The target is superoxide dismutase from Eubacteriales.

Target sequence: MNEHYPFKLTPLPYPCDALEPYIDKLTVEVHHDRHQAGYVKKLNEALADCPDYHCWSLEQLICGCAQLPPNIRRDVYRNACGVWTHELYFDCMTPNQTAPHPCGRLAQAIDKCFCSFDRFRDVFTQTAAARFGSGWAWLACAPDGGLRVFSTPNQDTPLTRGLRPILCVDVWEHAYYLKYMNLRADYLDAWWHIVDWQFAEENYIFETGGKKC

Starting minibinder sequence: QTLKEFRDKVKEALKDLPPDEQIKVYKKAIDVYEEDMEELMEDIDEDDEEELEEAKEEKDDMLEFFALVLKVIKQ

Computed backbone of the complex, before any changes:
């Protein structure tokens, strides 16, 4: 959908109130329609006078940012990461969770790597809760098929580490503060109810052929 | 439990207010947020430049997000 310049605001996969009561409507509306849209606008502005890079994808801009002219490098990286992370974040959630756990190959991989889904959930939740300041928590896949749980600061992504994302959660305060204030743990408890495990399974299955940085 | 119950009551009451009153409530929330972040940043080791910078960036981002919230309410 968002293949190259000019980048567009990808529509939400559901109405902005669909994640209630877990994430409030106002948060989703502002987060997507204003905050994510701002990343798209700033990314296009940063690239406007650099047509040599108009055929580059978000992933190419993120992973190849060192090849960009120095004067646009920081702005392109930050805003491409912002667009990419938020598109994934909203795709990783659903108002229609069919099971409170993964199934299929991802479930088997989680059991192998973390001994159980409950253990994985505790590790992931602790990783997300422990992220000091702004950032994201990730479940990602290494080239050897192994699973990794970690956090990144700001809008940084697994792509620059050569890892492919399976699942992410936004732990910037803007993602939860209007409803949960400083109680990030309550946000995370709620978020587990809206994880799209089918999408995570698809990411795991198709990620084994994905790009690396 | 009591804090969660309080939050839910405040959020529900906000829905019934006209936009200019909602703005007043959110402006007070911004003041509280800024004070809480100032206290948090005072507790960070001055030599821990990474934690100080991350807290600063989080604060700036949340203030910007509040500004966006206020614009949506005014529409």
């Amino acid at each position: 959908m968002n293949e190259h310049y000019p980048f567009k605001l990808t529509p939400l996969p559901y109405p902005c109130d669909a994640l209630e009561p877990y994430i409030d409507k106002l948060t989703v509306e502002v987060h997507h329609d204003r905050h994510q849209a701002g990343y798209v606008k700033k990314l296009n502005e940063a690239l406007a006078d650099c047509p040599d890079y108009h055929c580059w994808s978000l992933e190419q801009l993120i992973c190849g940012c060192a090849q960009l002219p120095p004067n646009i490098r920081r702005d392109v990286y930050r805003n491409a990461c912002g667009v990419w992370t938020h598109e994934l974040y909203f795709d990783c959630m659903t108002p229609n969770q069919t099971a409170p756990h993964p199934c299929g190959r991802l479930a088997q991989a989680i059991d192998k790597c973390f001994c159980s889904f409950d253990r994985f959930r505790d590790v992931f939740t602790q990783t997300a809760a422990a992220r000091f300041g702004s950032g994201w928590a990730w479940l990602a896949c290494a080239p050897d098929g192994g699973l990794r749980v970690f956090s990144t600061p700001n809008q940084d992504t697994p792509l620059t580490r050569g890892l492919r994302p399976i699942l992410c959660v936004d732990v910037w305060e803007h993602a939860y503060y209007l409803k949960y204030m400083n109680l990030r743990a309550d946000y995370l408890d709620a978020w587990w109810h809206i994880v799209d495990w089918q999408f995570a399974e698809e990411n795991y299955i198709f990620e084994t052929g994905g790009k690396k940085c | 439990q009591t804090l969660k119950e309080f939050r839910d009551k405040v959020k529900e009451a906000l829905k019934d207010l006209p936009p200019d009153e909602q703005i007043k409530v959110y402006k007070k929330a911004i003041d509280v947020y800024e004070e809480d972040m100032e206290e948090l940043m005072e507790d960070i080791d001055e030599d821990d430049e990474e934690e100080l910078e991350e807290a600063k960036e989080e604060k700036d981002d949340m203030l910007e997000f509040f500004a966006l919230v206020l614009k949506v309410i005014k529409q």

All structures and binding outcomes described here are computed predictions, not measurements.

## Mutant 1

With Glu54→Met, the binder is predicted to bind the target far less readily. In the starting design, which is the current lead, Glu54 on helix 3 forms a salt bridge with target Arg131. Methionine is uncharged, and the mutant has no reliable docked position. Its long nonpolar chain may fit poorly here, an effect that cannot be separated from the loss of charge.

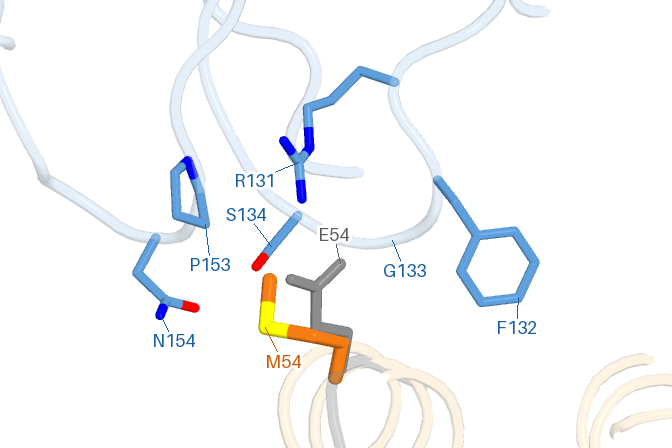
Glu54→Met is overlaid near target Arg131 and Phe132, with the old side chain gray, the new one orange and target residues blue. Dashes in these pictures mark polar contacts in a single prediction; a bond that most other predictions lack is treated as absent in the text.

## Mutant 2

The predicted effect of Met62→Ile on binding is strongly unfavorable. Met62, on helix 3, lies against target Glu173, His174 and Tyr177, whereas the mutant cannot be placed with confidence. A flexible, unbranched chain probably follows this surface better than isoleucine, which branches beside the backbone.

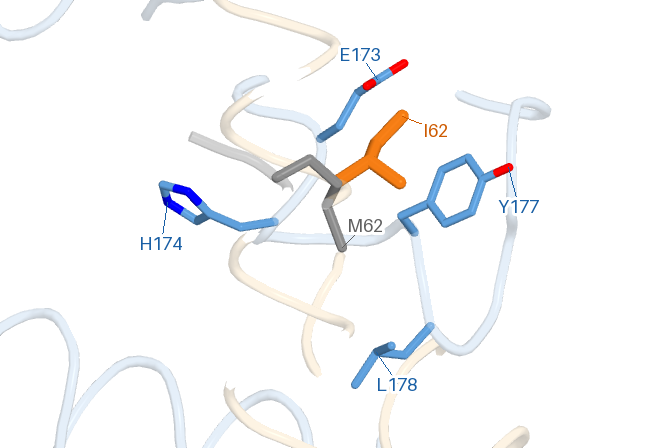
Met62→Ile is overlaid near target Glu173, His174 and Tyr177.

## Mutant 3

As for Arg7→Gly + Glu54→Val + Asp61→Phe, the modelled binder ends up binding worse, with an uncertain pose. In the lead, Arg7 on helix 1 pairs with target Asp186 and hydrogen-bonds to the backbone of target Tyr180. Binder Asp61, on helix 3, hydrogen-bonds to target His35 and His174. None of the replacements can make polar side-chain contacts, but their individual costs are unknown.

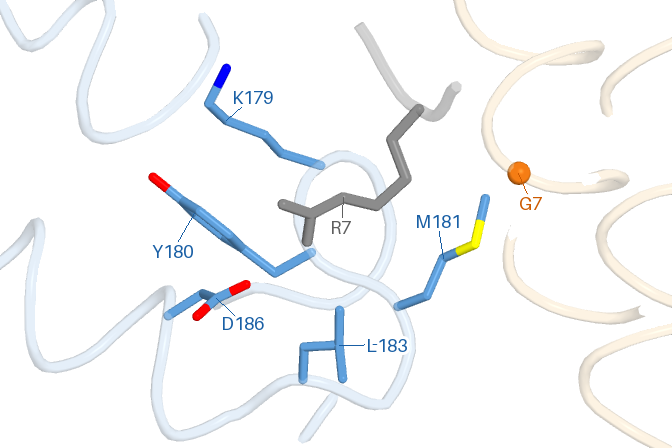
Arg7→Gly is overlaid near target Tyr180, Met181 and Asp186.

## Mutant 4

Carrying Tyr33→Ile + Glu51→Gly, the binder is expected to bind much less readily. Tyr33, on helix 2, hydrogen-bonds to target Glu173 and rests against target Tyr177, while Glu51 on helix 3 touches target Phe132. No dependable complex emerges. Isoleucine lacks both ring and hydroxyl, and glycine tends to loosen helices, so either could be responsible.

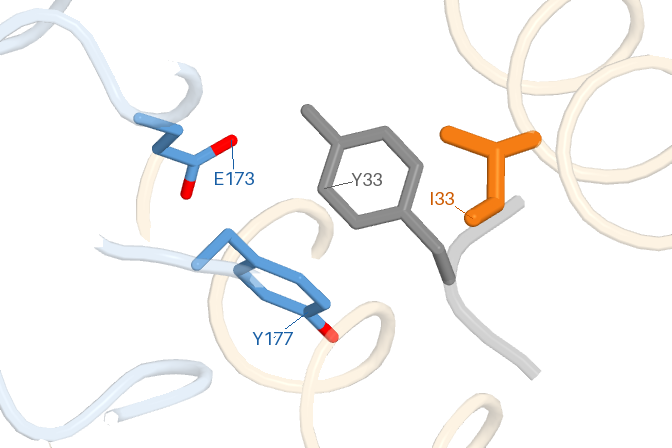
Tyr33→Ile is overlaid near target Glu173 and Tyr177.

## Mutant 5

The computed effect of Arg7→Glu + Glu57→Thr is highly unfavorable, and the docking is unresolved. Reversing the charge at binder position 7 may turn attraction to target Asp186 into repulsion. Glu57, on helix 3, only grazes target Arg78, Asn154 and Trp172, although threonine could also weaken that helix.

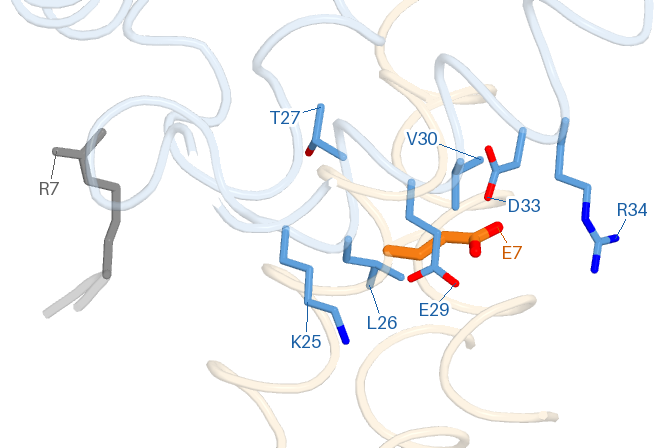
Arg7→Glu is overlaid in a view including target Leu26, Val30 and Arg34.

## Mutant 6

With Ala29→Gln, the binder ends up binding better in the prediction. Ala29, on helix 2, makes no lasting contact, but glutamine reaches target Tyr177. The longer side chain plausibly covers more of this aromatic surface, outweighing a lost contact between binder Leu3 and target Leu183. This mutant becomes the current lead.

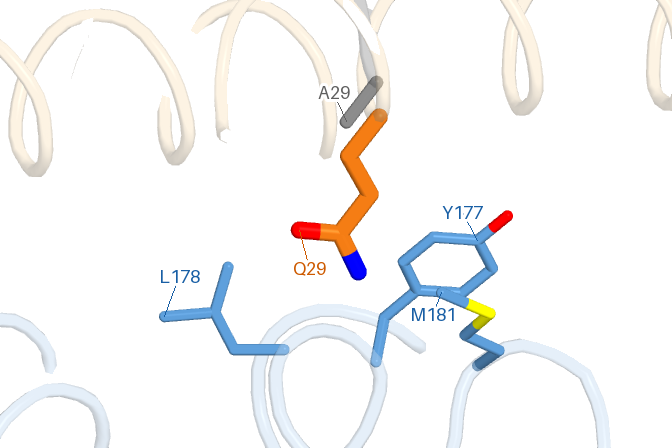
Ala29→Gln is shown with target Tyr177, Leu178 and Met181.

## Mutant 7

Given Arg7→Leu + Glu54→Asp + Leu68→Phe, the binder is predicted to bind far less readily. In the current lead, Arg7 only brushes the target, Glu54 pairs with target Arg131, and Leu68 on helix 3 meets target Val30 and Arg34. Aspartate keeps the charge with less reach, and phenylalanine may crowd its neighbors. Without a trustworthy pose, the cause remains open.

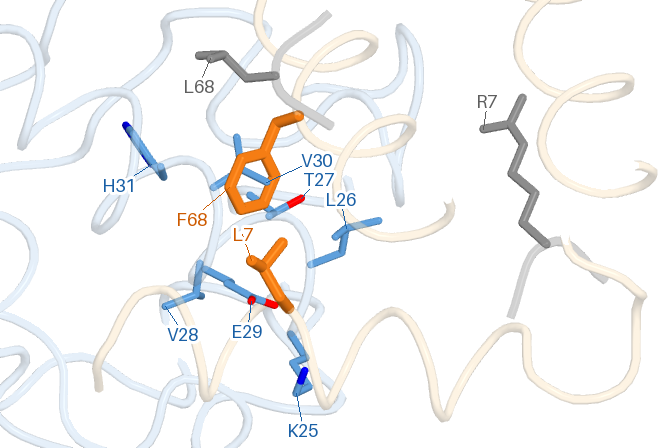
Arg7→Leu + Leu68→Phe is overlaid in a view including target Leu26, Val30 and His31.

## Mutant 8

For Lys4→Arg + Arg7→Leu + Asp61→Ile, the modelled effect is strongly unfavorable, with no clear binding position. The helix 1 residues Lys4 and Arg7 make only glancing contacts in the lead, but Asp61 lies against target Trp172 and hydrogen-bonds to target His174. Isoleucine cannot accept that bond, making it a plausible, though unisolated, cause.

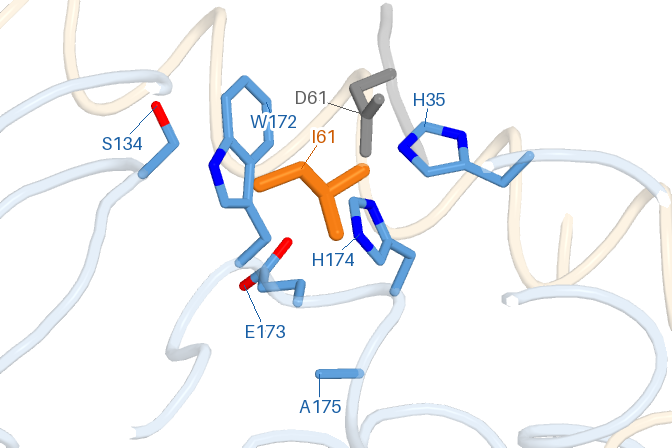
Asp61→Ile is overlaid near target His35, Trp172 and His174.

## Mutant 9

As for Asp20→Ser + Gln29→Ala + Glu58→Phe, predicted binding ends up much worse, and placement is unreliable. Asp20, on helix 2, has no persistent target contact. Restoring Ala29 removes the side chain that reaches target Tyr177. Glu58, on helix 3, hydrogen-bonds to the target backbone at Ser134 and Glu173, which a phenyl ring cannot do. Both losses may contribute.

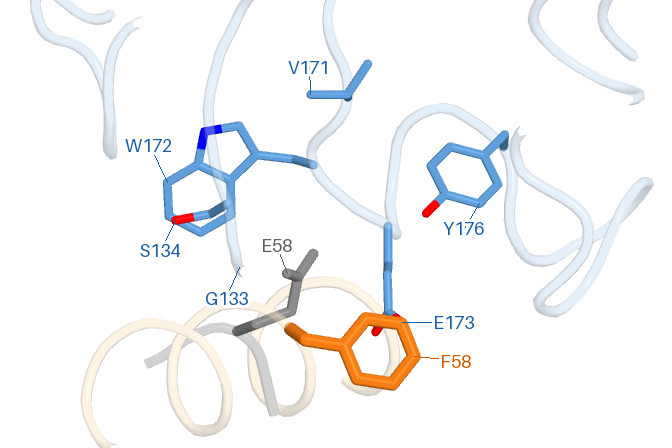
Glu58→Phe is overlaid near target Gly133, Ser134 and Glu173.

## Mutant 10

With Tyr26→Phe + Asp61→Gln + Val72→Tyr, the binder is expected to engage the target far less readily. Tyr26, on helix 2, touches target Leu26 and Leu178, and Val72, on helix 3, touches target Val30 and Arg34. Tyrosine may be too bulky at position 72, while Gln61 may misalign the bond to target His174. No settled pose is available to distinguish these explanations.

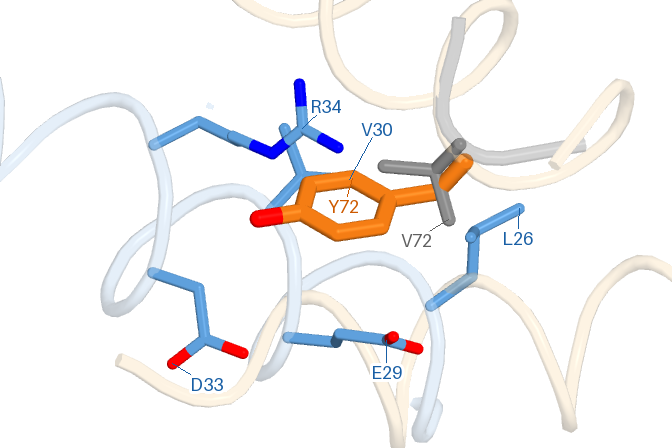
Val72→Tyr is overlaid near target Leu26, Val30 and Arg34.

## Mutant 11

The predicted effect of Lys4→Leu + Lys11→Arg + Asp61→Phe is very unfavorable, leaving the complex poorly defined. In the lead, Lys4 skims target Asp186, and Lys11 hydrogen-bonds to the backbone of target Leu178. Arginine could in principle preserve that bond, so suspicion falls more on Phe61, a large nonpolar replacement for the partner of target His174.

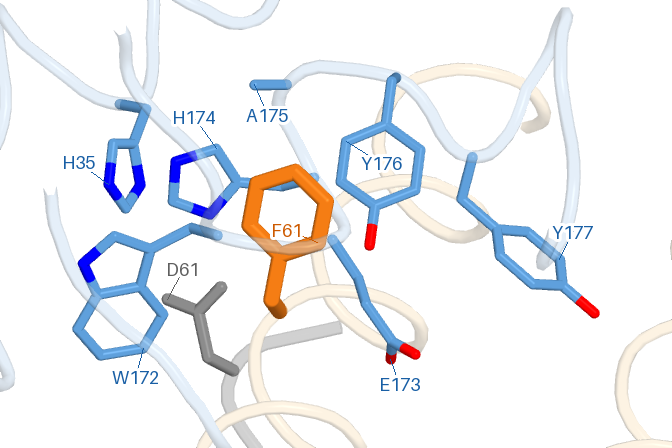
Asp61→Phe is overlaid near target His35, Trp172 and His174.

## Mutant 12

After Met37→Tyr + Phe65→Gln + Val72→Ser, the modelled binder ends up binding far worse. Phe65, on helix 3, nestles among target Val30, His31, His35 and His174. Glutamine keeps contact with Val30 and His174, bonding to the latter's backbone, while binder Tyr37 and Ser72 find no steady partners.

The binder shifts, gaining contacts with target Met181, Tyr177 and Phe132 but losing others with Leu178, Leu26 and Glu173. These gains apparently fail to repay the lost packing.

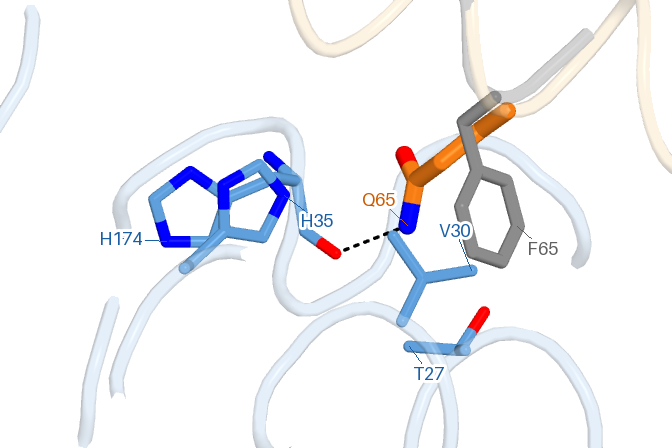
Phe65→Gln is shown in the new pose with target Val30, His35 and His174.

## Mutant 13

Carrying Glu58→Gln + Lys71→Glu, the binder is predicted to bind more readily. Binder Glu58 sits near target Glu173, another negative charge. Neutral glutamine should relieve that repulsion, and it still hydrogen-bonds to the target backbone, now at Gly133 and Glu173. Further along helix 3, Lys71 hardly reaches target Arg34, whereas Glu71 forms a salt bridge with it.

Binder Glu57 also gains a bridge to target Arg78, and binder Asp8 loses one to target Lys179. Either substitution could explain the improvement, and both pass into the current lead.

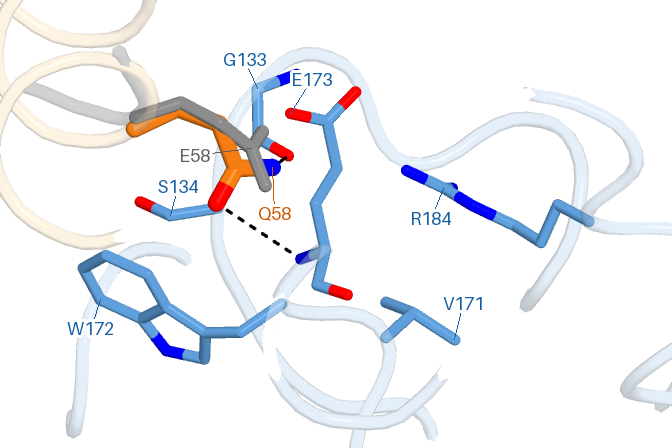
Glu58→Gln is shown with target Gly133, Ser134 and Glu173.

## Mutant 14

The computed effect of Tyr33→Asn + Asp61→Trp is strongly unfavorable, and no convincing pose is found. Asparagine is probably too short to reproduce tyrosine's contacts with target Glu173 and Tyr177. Tryptophan adds bulk beside target Trp172 and removes the carboxylate that bonds to target His174. Either change might disrupt the interface.

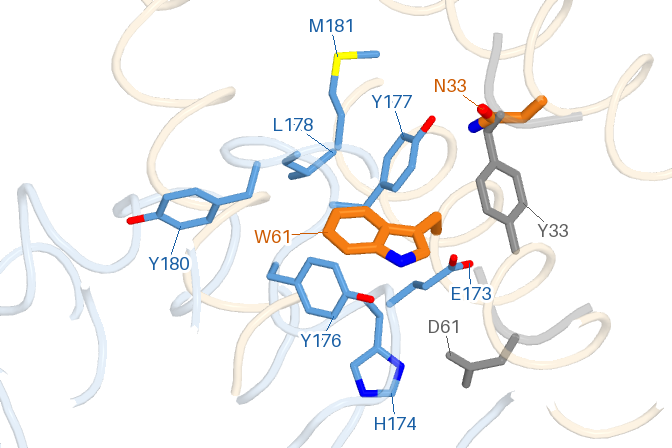
Tyr33→Asn + Asp61→Trp is overlaid near target Glu173, His174 and Tyr177.

## Mutant 15

As for Met37→Lys + Glu51→Asn + Glu54→Ala, predicted binding ends up better. Met37, on helix 2, scarcely meets target Glu173, but lysine forms a salt bridge with it. Binder Asn51 retains the contact with target Phe132. Glu54 no longer pairs with target Arg131 in the lead, and the small alanine replacing it settles against Phe132.

Binder Gln58 loses its contact with target Ser134 and its bond to the Glu173 backbone. Charge pairing and closer packing may together compensate, and all three substitutions are kept.

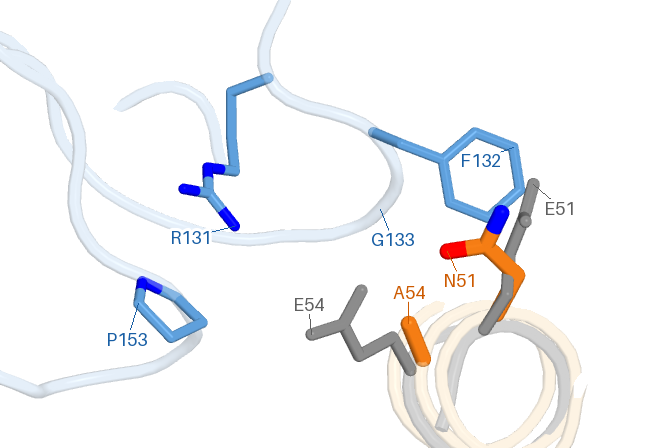
Glu51→Asn + Glu54→Ala is shown with target Arg131, Phe132 and Pro153.

## The resulting design

Mutant 15 is the best design overall, with a confidently modelled interface and far better predicted binding than the start. It carries Ala29→Gln + Met37→Lys + Glu51→Asn + Glu54→Ala + Glu58→Gln + Lys71→Glu.

Final sequence: QTLKEFRDKVKEALKDLPPDEQIKVYKKQIDVYEEDKEELMEDIDEDDEENLEAAKEQKDDMLEFFALVLEVIKQ

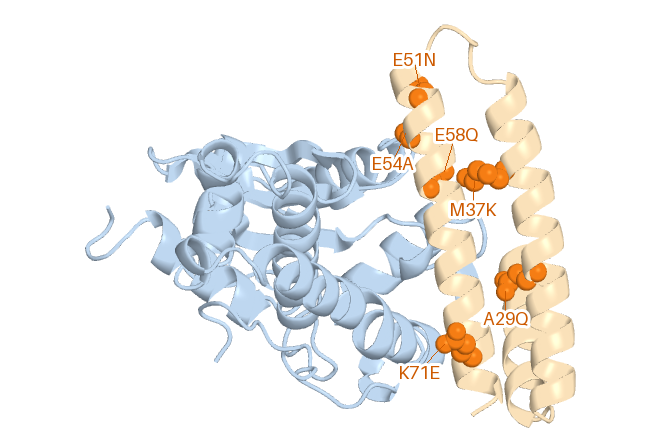
The final complex has the target in pale blue and the binder in pale orange, with side chains that differ from the start as orange spheres.

## What the target wants

The predictions favor a nonpolar face on helix 3, where Met62, Phe65, Phe66, Leu68, Val69 and Val72 cover the target around Leu26, Val30, His174, Tyr177 and Leu178. From helix 2, Tyr33 and Gln29 supply the reach to meet target Tyr177, and Gln29 is the only gain tested alone.

Around this face, the favored designs match polar partners: binder Asp61 with target His174, binder Glu71 with target Arg34, and positive Lys37 and neutral Gln58 beside target Glu173. Target Phe132 accepts binder Ile44, Asn51 and a small Ala54, so a salt bridge at position 54 appears dispensable.

The predictions argue most directly against isoleucine at binder position 62 and methionine at 54. Combined substitutions suggest, less firmly, avoiding the replacement of Arg7, Tyr33, Asp61 or Phe65, and keeping aromatic bulk away from positions 58, 68 and 72.